The target was a deazaflavin-dependent oxidoreductase of the nitroreductase family, from Micromonosporaceae; the sequence used may represent a single domain. The site was a stretch of loops, strands and short helices, rich in arginine and dotted with aromatic side chains.

Target sequence: MMLRLAGHAAFADLEHVGRRSGRIRHTPVRAFRVGDTVVVGLNFGPRSDWFKNITKAGSSRMLLGKEYLELGAPRIVPAEIGTQGIPSRPFRFALRYLARTKECVVLPIMMSRPVR

Starting design, a 93-residue minibinder: MEEEYDLDKLKKMYEENYEKHKKLAKKAKKAEKKTGSKEIKEILKELKASMAELKKALKNLDKDPILYVDIIFELMPDADNYKDDLEEEMAKQ

Folding the sequences together gives this model.
């Protein structure tokens, strides 16, 4: 059976450093730019492997749409607060998804450059 | 396509990823028992939590496929990362 996702944002590529191995890892996440921050859904709470990694490092990188971002230390916030800046119409599915986790992660954007 | 997913293929991805985690958890359990390592015990705990989420997703994928598309893509890389973590910690013992 084929599943179609209308109005759903593409996956961002979160680049994070393994807290034990030191290896660079990549995790697809649903992410949305909100002003000078990025908001990411926190599906598994603070137990998420990528969240533990970026929390220990205090930094990460992300390919989000056409931007390559350098991100600062993460904060967990309630999803209803963290999603307030996300437009509802083009990302309605993603908003429903984030609200179901009750929490999201806010990441300050330290640097942004366009991807060619 | 990022907009289009085959549910049968997604189920296979979940099953394969669950088995990959299960094999790592067996390896971690043996290593923790042999070494008493707190860090290997923590890796085992994390692997078990990931397996529980994969099993929950398999049970519910037909009911709420939209939610569980995102979950498999988030969890797939975790097995490789846990493998690297486990190998690193075992080498320290």
């Amino acid at each position: 059976m084929m599943l179609r996702l209308a109005g759903h944002a593409a996956f961002a590529d979160l680049e994070h450093v393994g807290r034990r191995s030191g290896r660079i890892r990549h995790t697809p996440v649903r992410a949305f730019r909100v002003g000078d921050t990025v908001v990411v859904g926190l599906n598994f709470g603070p137990r998420s492997d990528w969240f533990k990694n970026i929390t220990k490092a205090g930094s990460s990188r992300m390919l989000l749409g056409k931007e390559y971002l350098e991100l600062g230390a993460p904060r967990i916030v309630p999803a209803e607060i963290g999603t307030q800046g996300i437009p509802s119409r083009p990302f309605r599915f993603a908003l429903r998804y984030l609200a179901r986790t009750k929490e999201c992660v806010v990441l300050p954007i330290m640097m942004s450059r366009p991807v060619r | 396509m990022e907009e289009e997913y085959d549910l049968d293929k997604l189920k296979k991805m979940y099953e394969e990823n669950y088995e990959k985690h299960k094999k790592l958890a067996k390896k971690a359990k043996k290593a923790e028992k042999k070494t008493g390592s707190k860090e290997i015990k923590e890796i085992l705990k994390e692997l078990k939590a990931s397996m529980a989420e994969l099993k929950k997703a398999l049970k519910n994928l037909d009911k709420d496929p939209i939610l569980y598309v995102d979950i498999i893509f988030e969890l797939m890389p975790d097995a490789d990362n846990y493998k690297d973590d486990l190998e690193e910690e075992m080498a320290k013992q």

The binder met this site with its N-terminal loop and its second and third helices. Each variant was compared with the parent sequence, the best design up to that point, and its replacements were kept only if it did better. All structures and binding effects here, however believable, were computed and not measured.

## Variant 1: Pro65Ile and Glu74Asp

Together, Pro65Ile and Glu74Asp were expected to hurt binding severely, and the variant could not be placed reliably. In the parent's third helix, Pro65 had rested against target Leu3, while Glu74 hydrogen-bonded to target Asn43 and Trp50. The shorter aspartate may have fallen short of those partners, although losing the rigid proline could also have been responsible.

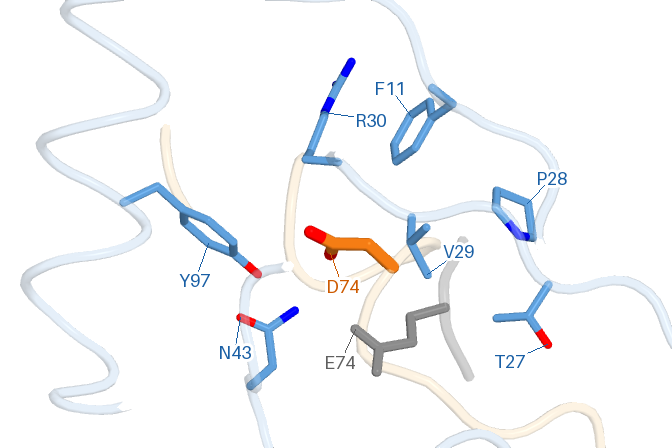
Glu74Asp laid onto the parent's pose near target Phe11, Arg30 and Asn43, with the old side chain gray, the new one orange and target residues blue. Each close-up shows one of several predicted models, with close polar atoms joined by dashes; some don't hold up in repeat predictions, and the text doesn't count them.

## Variant 2: Asp6Val and Asp84His

The pairing of Asp6Val with Asp84His was expected to hurt. Valine lost the N-terminal loop's contact with target Met2. In the third helix, histidine still touched target Arg23 but lacked aspartate's salt bridges to Arg23 and Arg25. The pose shifted, and binder Glu3 and Glu4 also lost their hold, so the cost may have been widely spread.

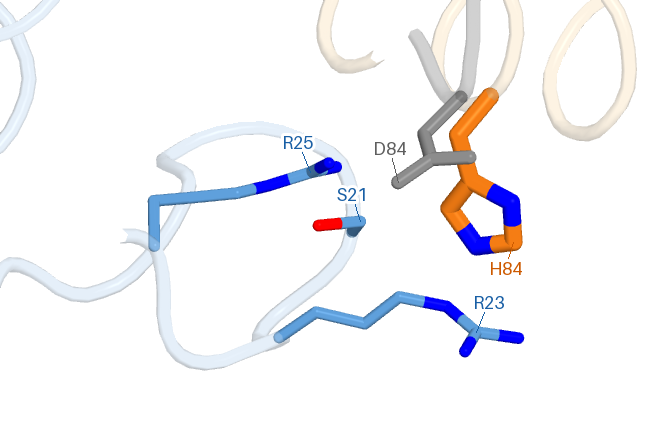
Asp84His beside target Ser21, Arg23 and Arg25.

## Variant 3: Glu3Met and Asn81Tyr

Glu3Met and Asn81Tyr were expected to help, and this variant became the parent sequence. Position 3 kept its backbone hydrogen bond to target Leu5. In the third helix, Asn81 had touched target Arg25 and hydrogen-bonded to target Asp49. Tyrosine stayed against Arg25, bonded to it through its own backbone, and also hydrogen-bonded to the backbone of target His26. This fuller engagement of the strand probably outweighed the loss of binder Asp84's salt bridges.

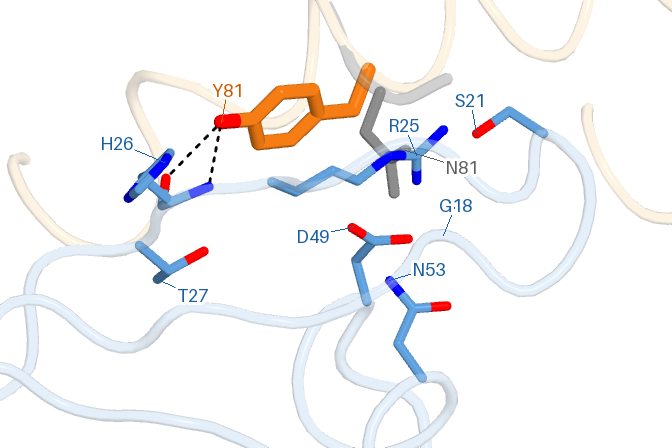
Asn81Tyr among target Arg25, His26, Thr27 and Asp49.

## Variant 4: Asp84His and Asp85Tyr

Combining Asp84His with Asp85Tyr was expected to hurt badly, leaving no trustworthy pose. Binder Asp84 had only grazed target Arg23 in this parent, whereas Asp85 formed salt bridges with target Arg20 and Arg25. Removing adjacent negative charges from an arginine-rich patch was a plausible cause, with the better-connected Asp85 the stronger suspect.

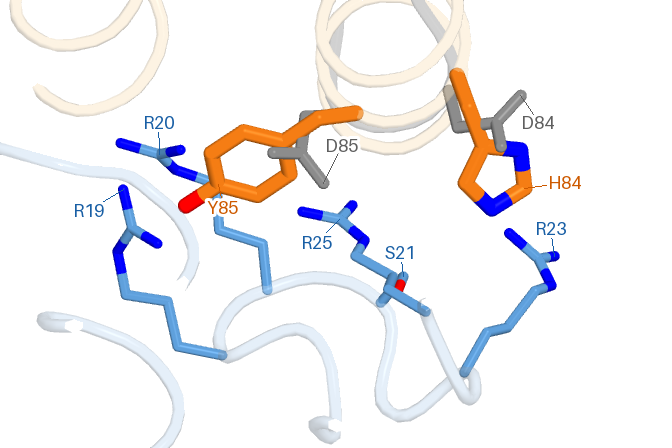
Asp85Tyr and Asp84His laid onto the parent's pose near target Arg20, Arg23 and Arg25.

## Variant 5: Glu4Trp and Ile43Ala

Glu4Trp with Ile43Ala was expected to hurt. Glu4 had touched target Met2 and paired with target Arg4, but tryptophan found no stable partner. In the second helix, alanine scarcely reached target Arg20, which isoleucine had supported, and binder Glu39 lost its salt bridge to that residue. Arginine has a long hydrocarbon stem, and leaving it less covered may have contributed.

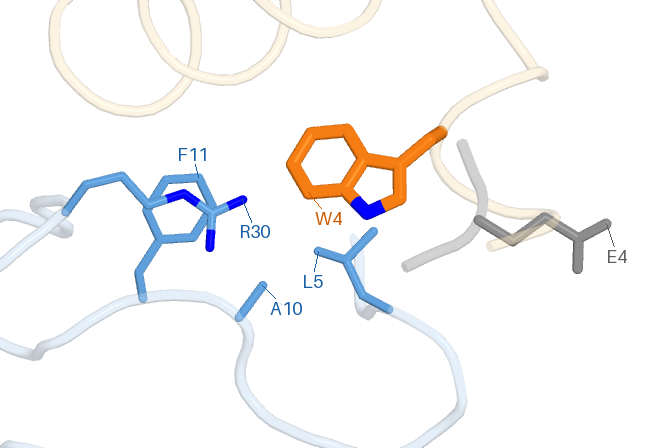
Glu4Trp near target Leu5, Phe11 and Arg30, with the old binder laid onto the new pose.

## Variant 6: Glu2Trp and Glu53Met

Glu2Trp and Glu53Met were expected to make little difference. Tryptophan lay against target Arg4 and Ala6, and methionine in the second helix against target Phe44, just as the glutamates had. More hydrophobic side chains found no new partners here.

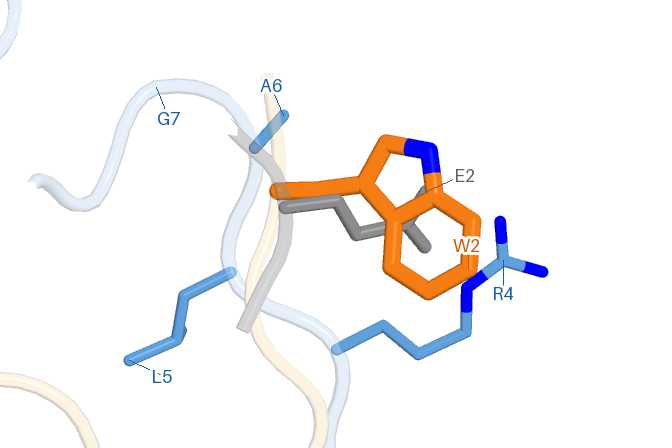
Glu2Trp alongside target Arg4, Leu5 and Ala6.

## Variant 7: Glu46Asp and Pro65Leu

The variant carrying Glu46Asp and Pro65Leu was expected to hurt binding. In the second helix, aspartate kept the salt bridges to target Arg19 and Lys52 but exchanged Arg20 for Arg47. Leucine lost proline's contact with target Leu3, the pose moved, and binder Leu7 let go of target Met1. Proline at the start of the third helix may have helped position the binder.

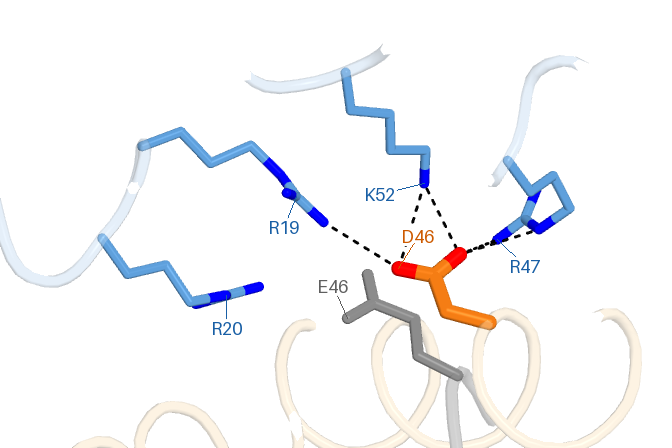
Glu46Asp among target Arg19, Arg20, Arg47 and Lys52.

## Variant 8: Phe73Leu and Glu88Trp

No real change was expected from Phe73Leu and Glu88Trp, both in the third helix. Leucine preserved the hydrophobic contact with target Phe11. Tryptophan gave up a salt bridge to target Arg23, instead lying against target Arg20 and Ser21 and hydrogen-bonding to the Arg20 backbone. Binder Asp84 took over Arg23, perhaps evening out the exchange.

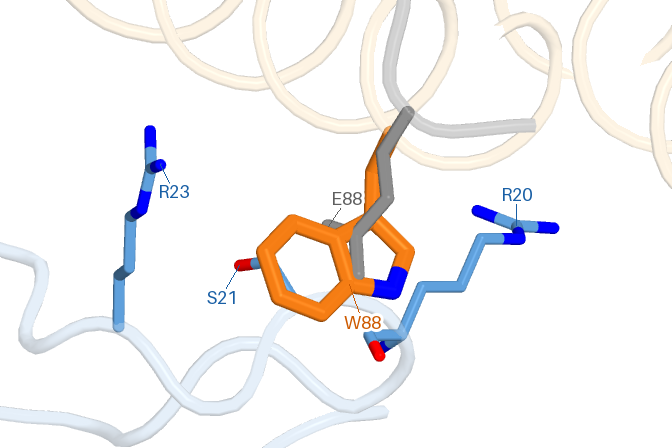
Glu88Trp near target Arg20, Ser21 and Arg23.

## Variant 9: Asp70Phe and Glu74Gln

Asp70Phe plus Glu74Gln was expected to be roughly neutral. Phenylalanine surrendered the third helix's salt bridge to target Arg30 but settled into a broad patch including target Leu5, Phe11, Phe93 and Tyr97. Glutamine kept the hydrogen bond to target Trp50 and swapped that to Asn43 for one to Tyr97. Hydrophobic burial may have repaid the lost charge pairing.

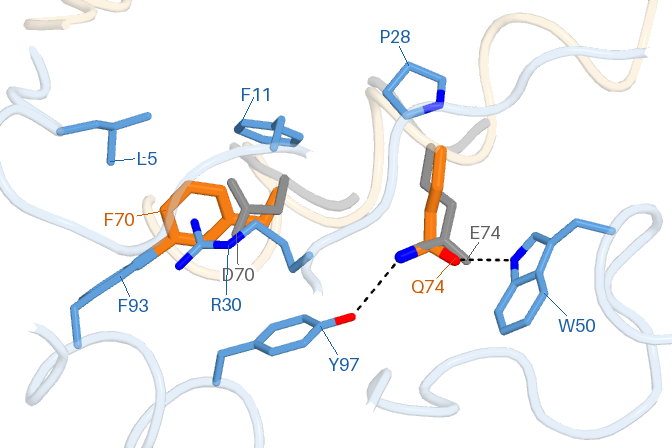
Asp70Phe and Glu74Gln amid target Phe11, Arg30, Trp50, Phe93 and Tyr97.

## Variant 10: Glu2Asp and Ile71Thr

With Glu2Asp and Ile71Thr, binding was expected to stay much the same. Aspartate gained a salt bridge to target Arg4 but lost contact with Ala6, while threonine in the third helix still met target Phe44. A salt bridge on a terminal loop, probably exposed to water, may have been worth little.

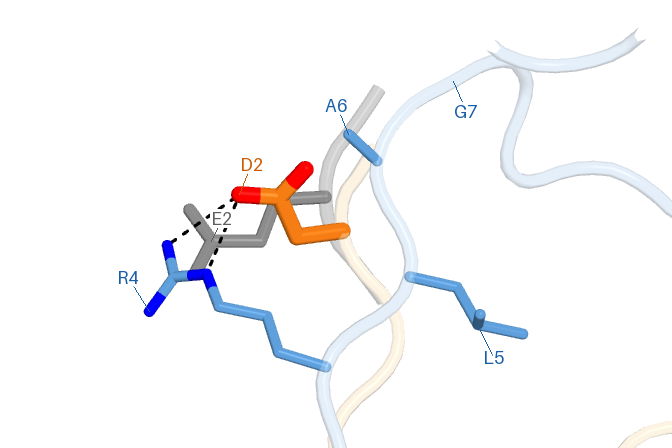
Glu2Asp beside target Arg4 and Ala6.

## Variant 11: Glu39Gln and Glu88Ala

Glu39Gln and Glu88Ala were expected neither to help nor to hurt. Glutamine lost the second helix's salt bridge from position 39 to target Arg20. Alanine dropped the one to target Arg23 and touched target Ser21. Binder Asp84 again stepped in at Arg23, suggesting that neighboring acids could cover for these glutamates.

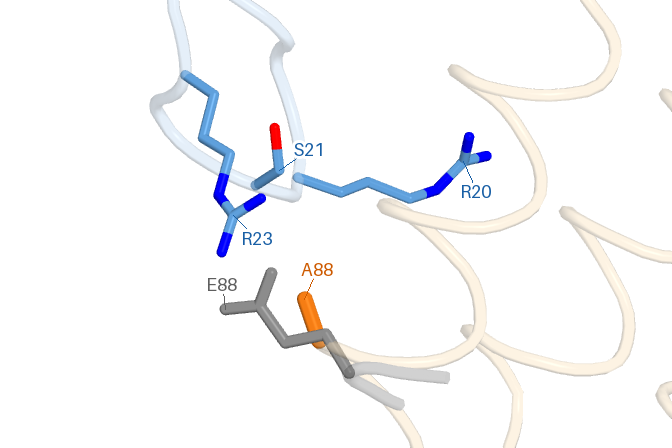
Glu88Ala near target Arg20, Ser21 and Arg23.

## Variant 12: Glu4Asn and Glu88Leu

Glu4Asn together with Glu88Leu was expected to help, and both passed into the parent sequence. Asparagine lost glutamate's contacts with target Met2 and Arg4, while leucine traded the salt bridge to target Arg23 for contact with Arg20. Leucine may have suited the arginine's stem, but tryptophan had reached it too without benefit, so the contacts did not fully explain the gain.

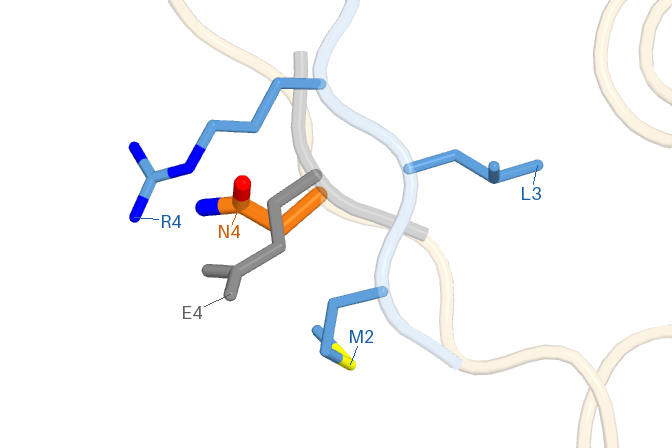
Glu4Asn next to target Met2, Leu3 and Arg4.

## Variant 13: Asp6Glu and Glu46Asp

Asp6Glu and Glu46Asp were expected to leave binding about unchanged. Neither acid at position 6 held the target steadily. Asp46 retained the salt bridges to target Arg19, Arg20 and Lys52 and added Arg47. This basic cluster apparently accepted either acid, which pointed toward Pro65Leu as the liability in variant 7.

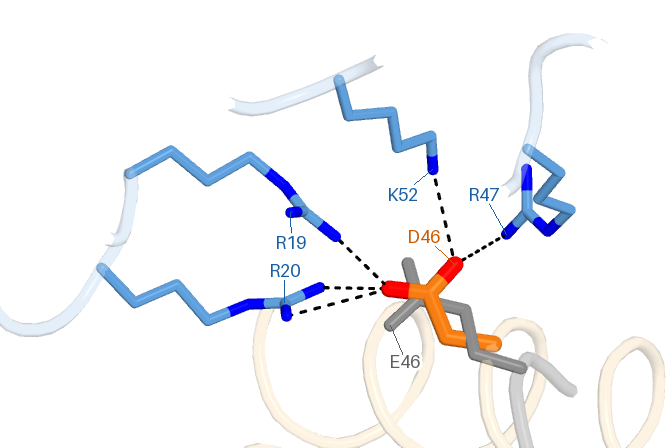
Glu46Asp surrounded by target Arg19, Arg20, Arg47 and Lys52.

## Variant 14: Ala49Glu and Glu53Gly

Ala49Glu and Glu53Gly, both in the second helix, were expected to help and were carried forward. Binder Glu49 reached target Arg47, which alanine had not held, though without a salt bridge. Glycine largely withdrew from target Phe44. Elsewhere, binder Asp64 gained a salt bridge to target Arg100, and Ile66 replaced Leu67 and Ile71 against that arginine. Better charge matching or this resettling could have supplied the gain.

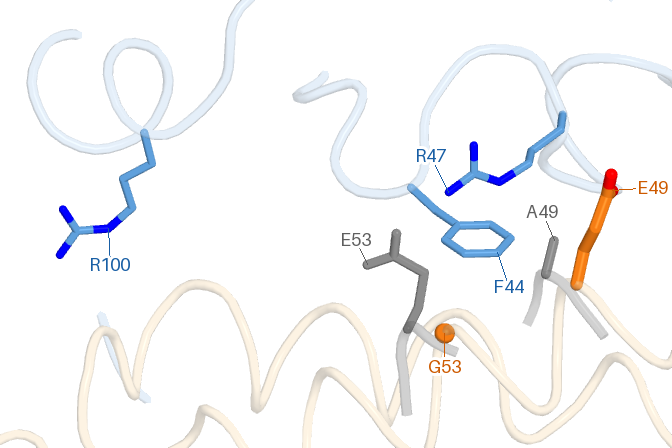
Glu53Gly and Ala49Glu near target Phe44, Arg47 and Arg100.

## Variant 15: Asn4Glu and Tyr81Asn

Restoring two starting residues through Asn4Glu and Tyr81Asn was expected to hurt. Glutamate recovered its salt bridge to target Arg4. Asparagine still touched target Arg25 but lost tyrosine's hydrogen bonds to Arg25 and His26. This fitted a useful role for tyrosine, although the reversal at position 4 may have shared the cost.

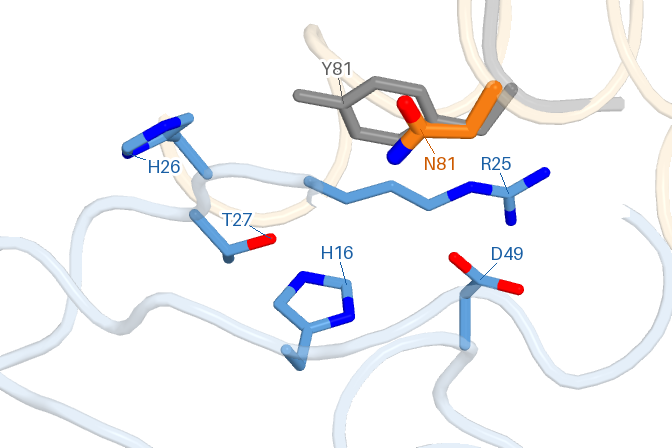
Tyr81Asn beside target Arg25, His26 and Asp49.

## Variant 16: Asp70Gly and Tyr82Leu

Asp70Gly with Tyr82Leu was expected to hurt. Glycine lost the salt bridge to target Arg30 and the hydrogen bond to target Tyr97, and only brushed Phe11 and Arg30. Leucine, further along the third helix, gave up tyrosine's contact with target Asp49. Unlike the earlier phenylalanine, glycine offered nothing in exchange at position 70, and it may also have loosened the helix.

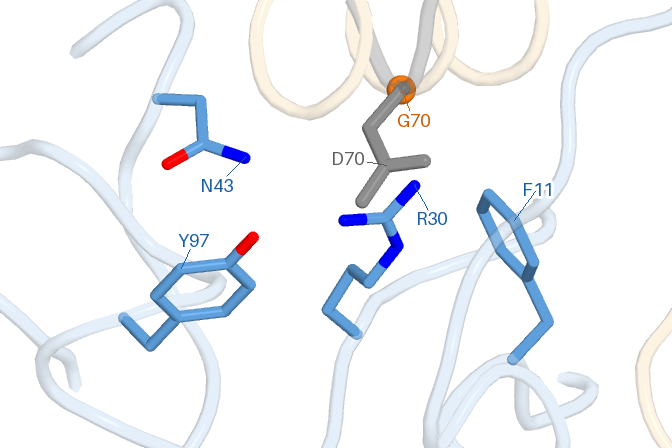
Asp70Gly facing target Phe11, Arg30 and Tyr97.

## Variant 17: Glu49Leu and Phe73Val

Glu49Leu and Phe73Val were expected to hurt a great deal. Leucine still touched target Arg47 but offered no complementary charge. Valine kept target Phe11 and exchanged Leu3 for Pro28. The pose shifted, breaking contacts from binder Ile66, Leu67 and Asp70. Since leucine had been tolerated at position 73, valine may have been too short or too poor a helix former, though the lost charge could also have mattered.

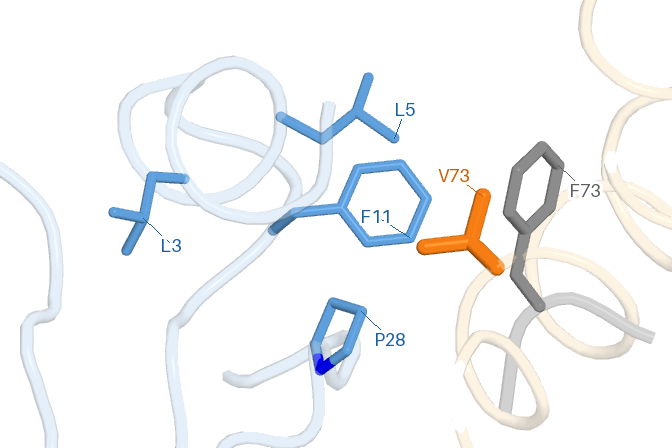
Phe73Val among target Leu3, Phe11 and Pro28.

## Variant 18: Leu67Lys and Asp85Thr

A heavy loss was predicted for Leu67Lys and Asp85Thr, and no dependable pose emerged. Leu67 had rested against target Asn43, while Asp85 bridged target Arg20 and Arg25. The pair added a positive charge and removed a negative one opposite a basic surface, a likely mismatch that echoed the earlier removal of Asp85.

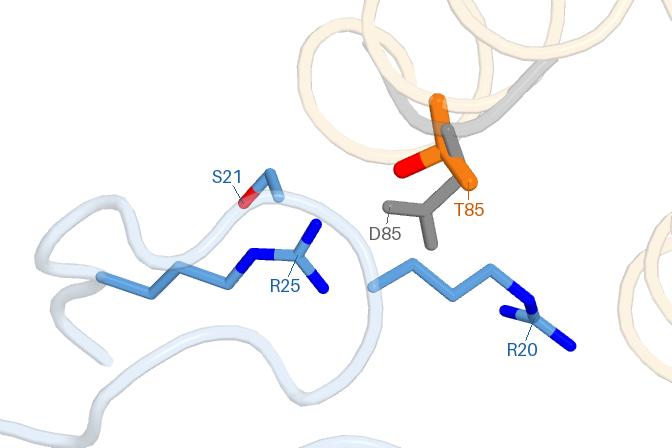
Asp85Thr laid onto the parent's pose near target Arg20, Ser21 and Arg25.

## Variant 19: Asp78Gly and Tyr81Asp

Asp78Gly and Tyr81Asp were expected to hurt sharply. Glycine removed an acid from beside target Asp49, but the new Asp81 put another there. Although it formed a salt bridge with target Arg25, it lost tyrosine's hydrogen bonds to the strand, and the pose moved. Charge pairing apparently could not replace the ring, and glycine may have weakened the third helix.

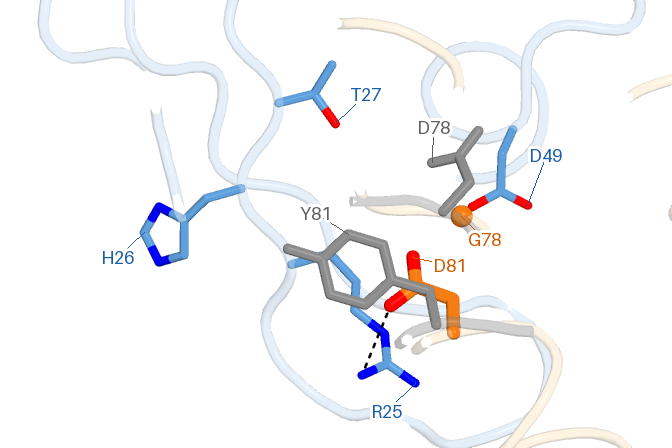
Tyr81Asp and Asp78Gly near target Arg25, His26 and Asp49.

## What this target wanted from a binder

Variant 14 was the best overall, predicted to bind far better than the start and with a confidently modelled interface. It carried Glu3Met, Glu4Asn, Ala49Glu, Glu53Gly, Asn81Tyr and Glu88Leu.

Final sequence: MEMNYDLDKLKKMYEENYEKHKKLAKKAKKAEKKTGSKEIKEILKELKESMAGLKKALKNLDKDPILYVDIIFELMPDADYYKDDLELEMAKQ

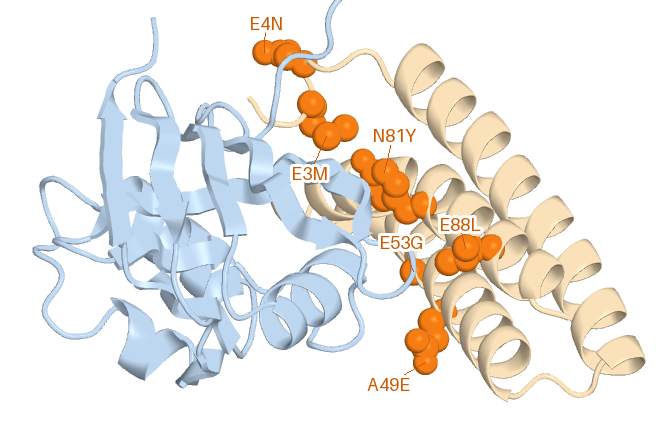
The final complex, with the target pale blue, the binder pale orange and side chains that differ from the start as orange spheres.

Because replacements came in pairs, each position's role remained an inference. On the binder's third helix, the predictions favored tyrosine at 81 along target Arg25 and His26, and aspartate at 85 between target Arg20 and Arg25. Binder position 70 suited either aspartate or phenylalanine facing target Arg30 and Tyr97, position 73 a sizeable hydrophobic residue against target Phe11, and position 74 a long polar side chain reaching target Trp50.

On the second helix, they favored an acid at 46 for the target's basic cluster and glutamate at 49 near target Arg47, with binder Ile43 and, from the third helix, Leu88 flanking target Arg20. Pro65 appeared worth keeping, whereas binder positions 2, 39 and 71 tolerated the changes tried.

The predictions argued against neutralizing binder Asp85, introducing lysine at 67, putting glycine in the third helix, or shrinking 73 to valine and 74 to aspartate. Even on this arginine-rich target, an extra salt bridge did not reliably improve predicted binding, particularly when it cost close contact and hydrogen bonds.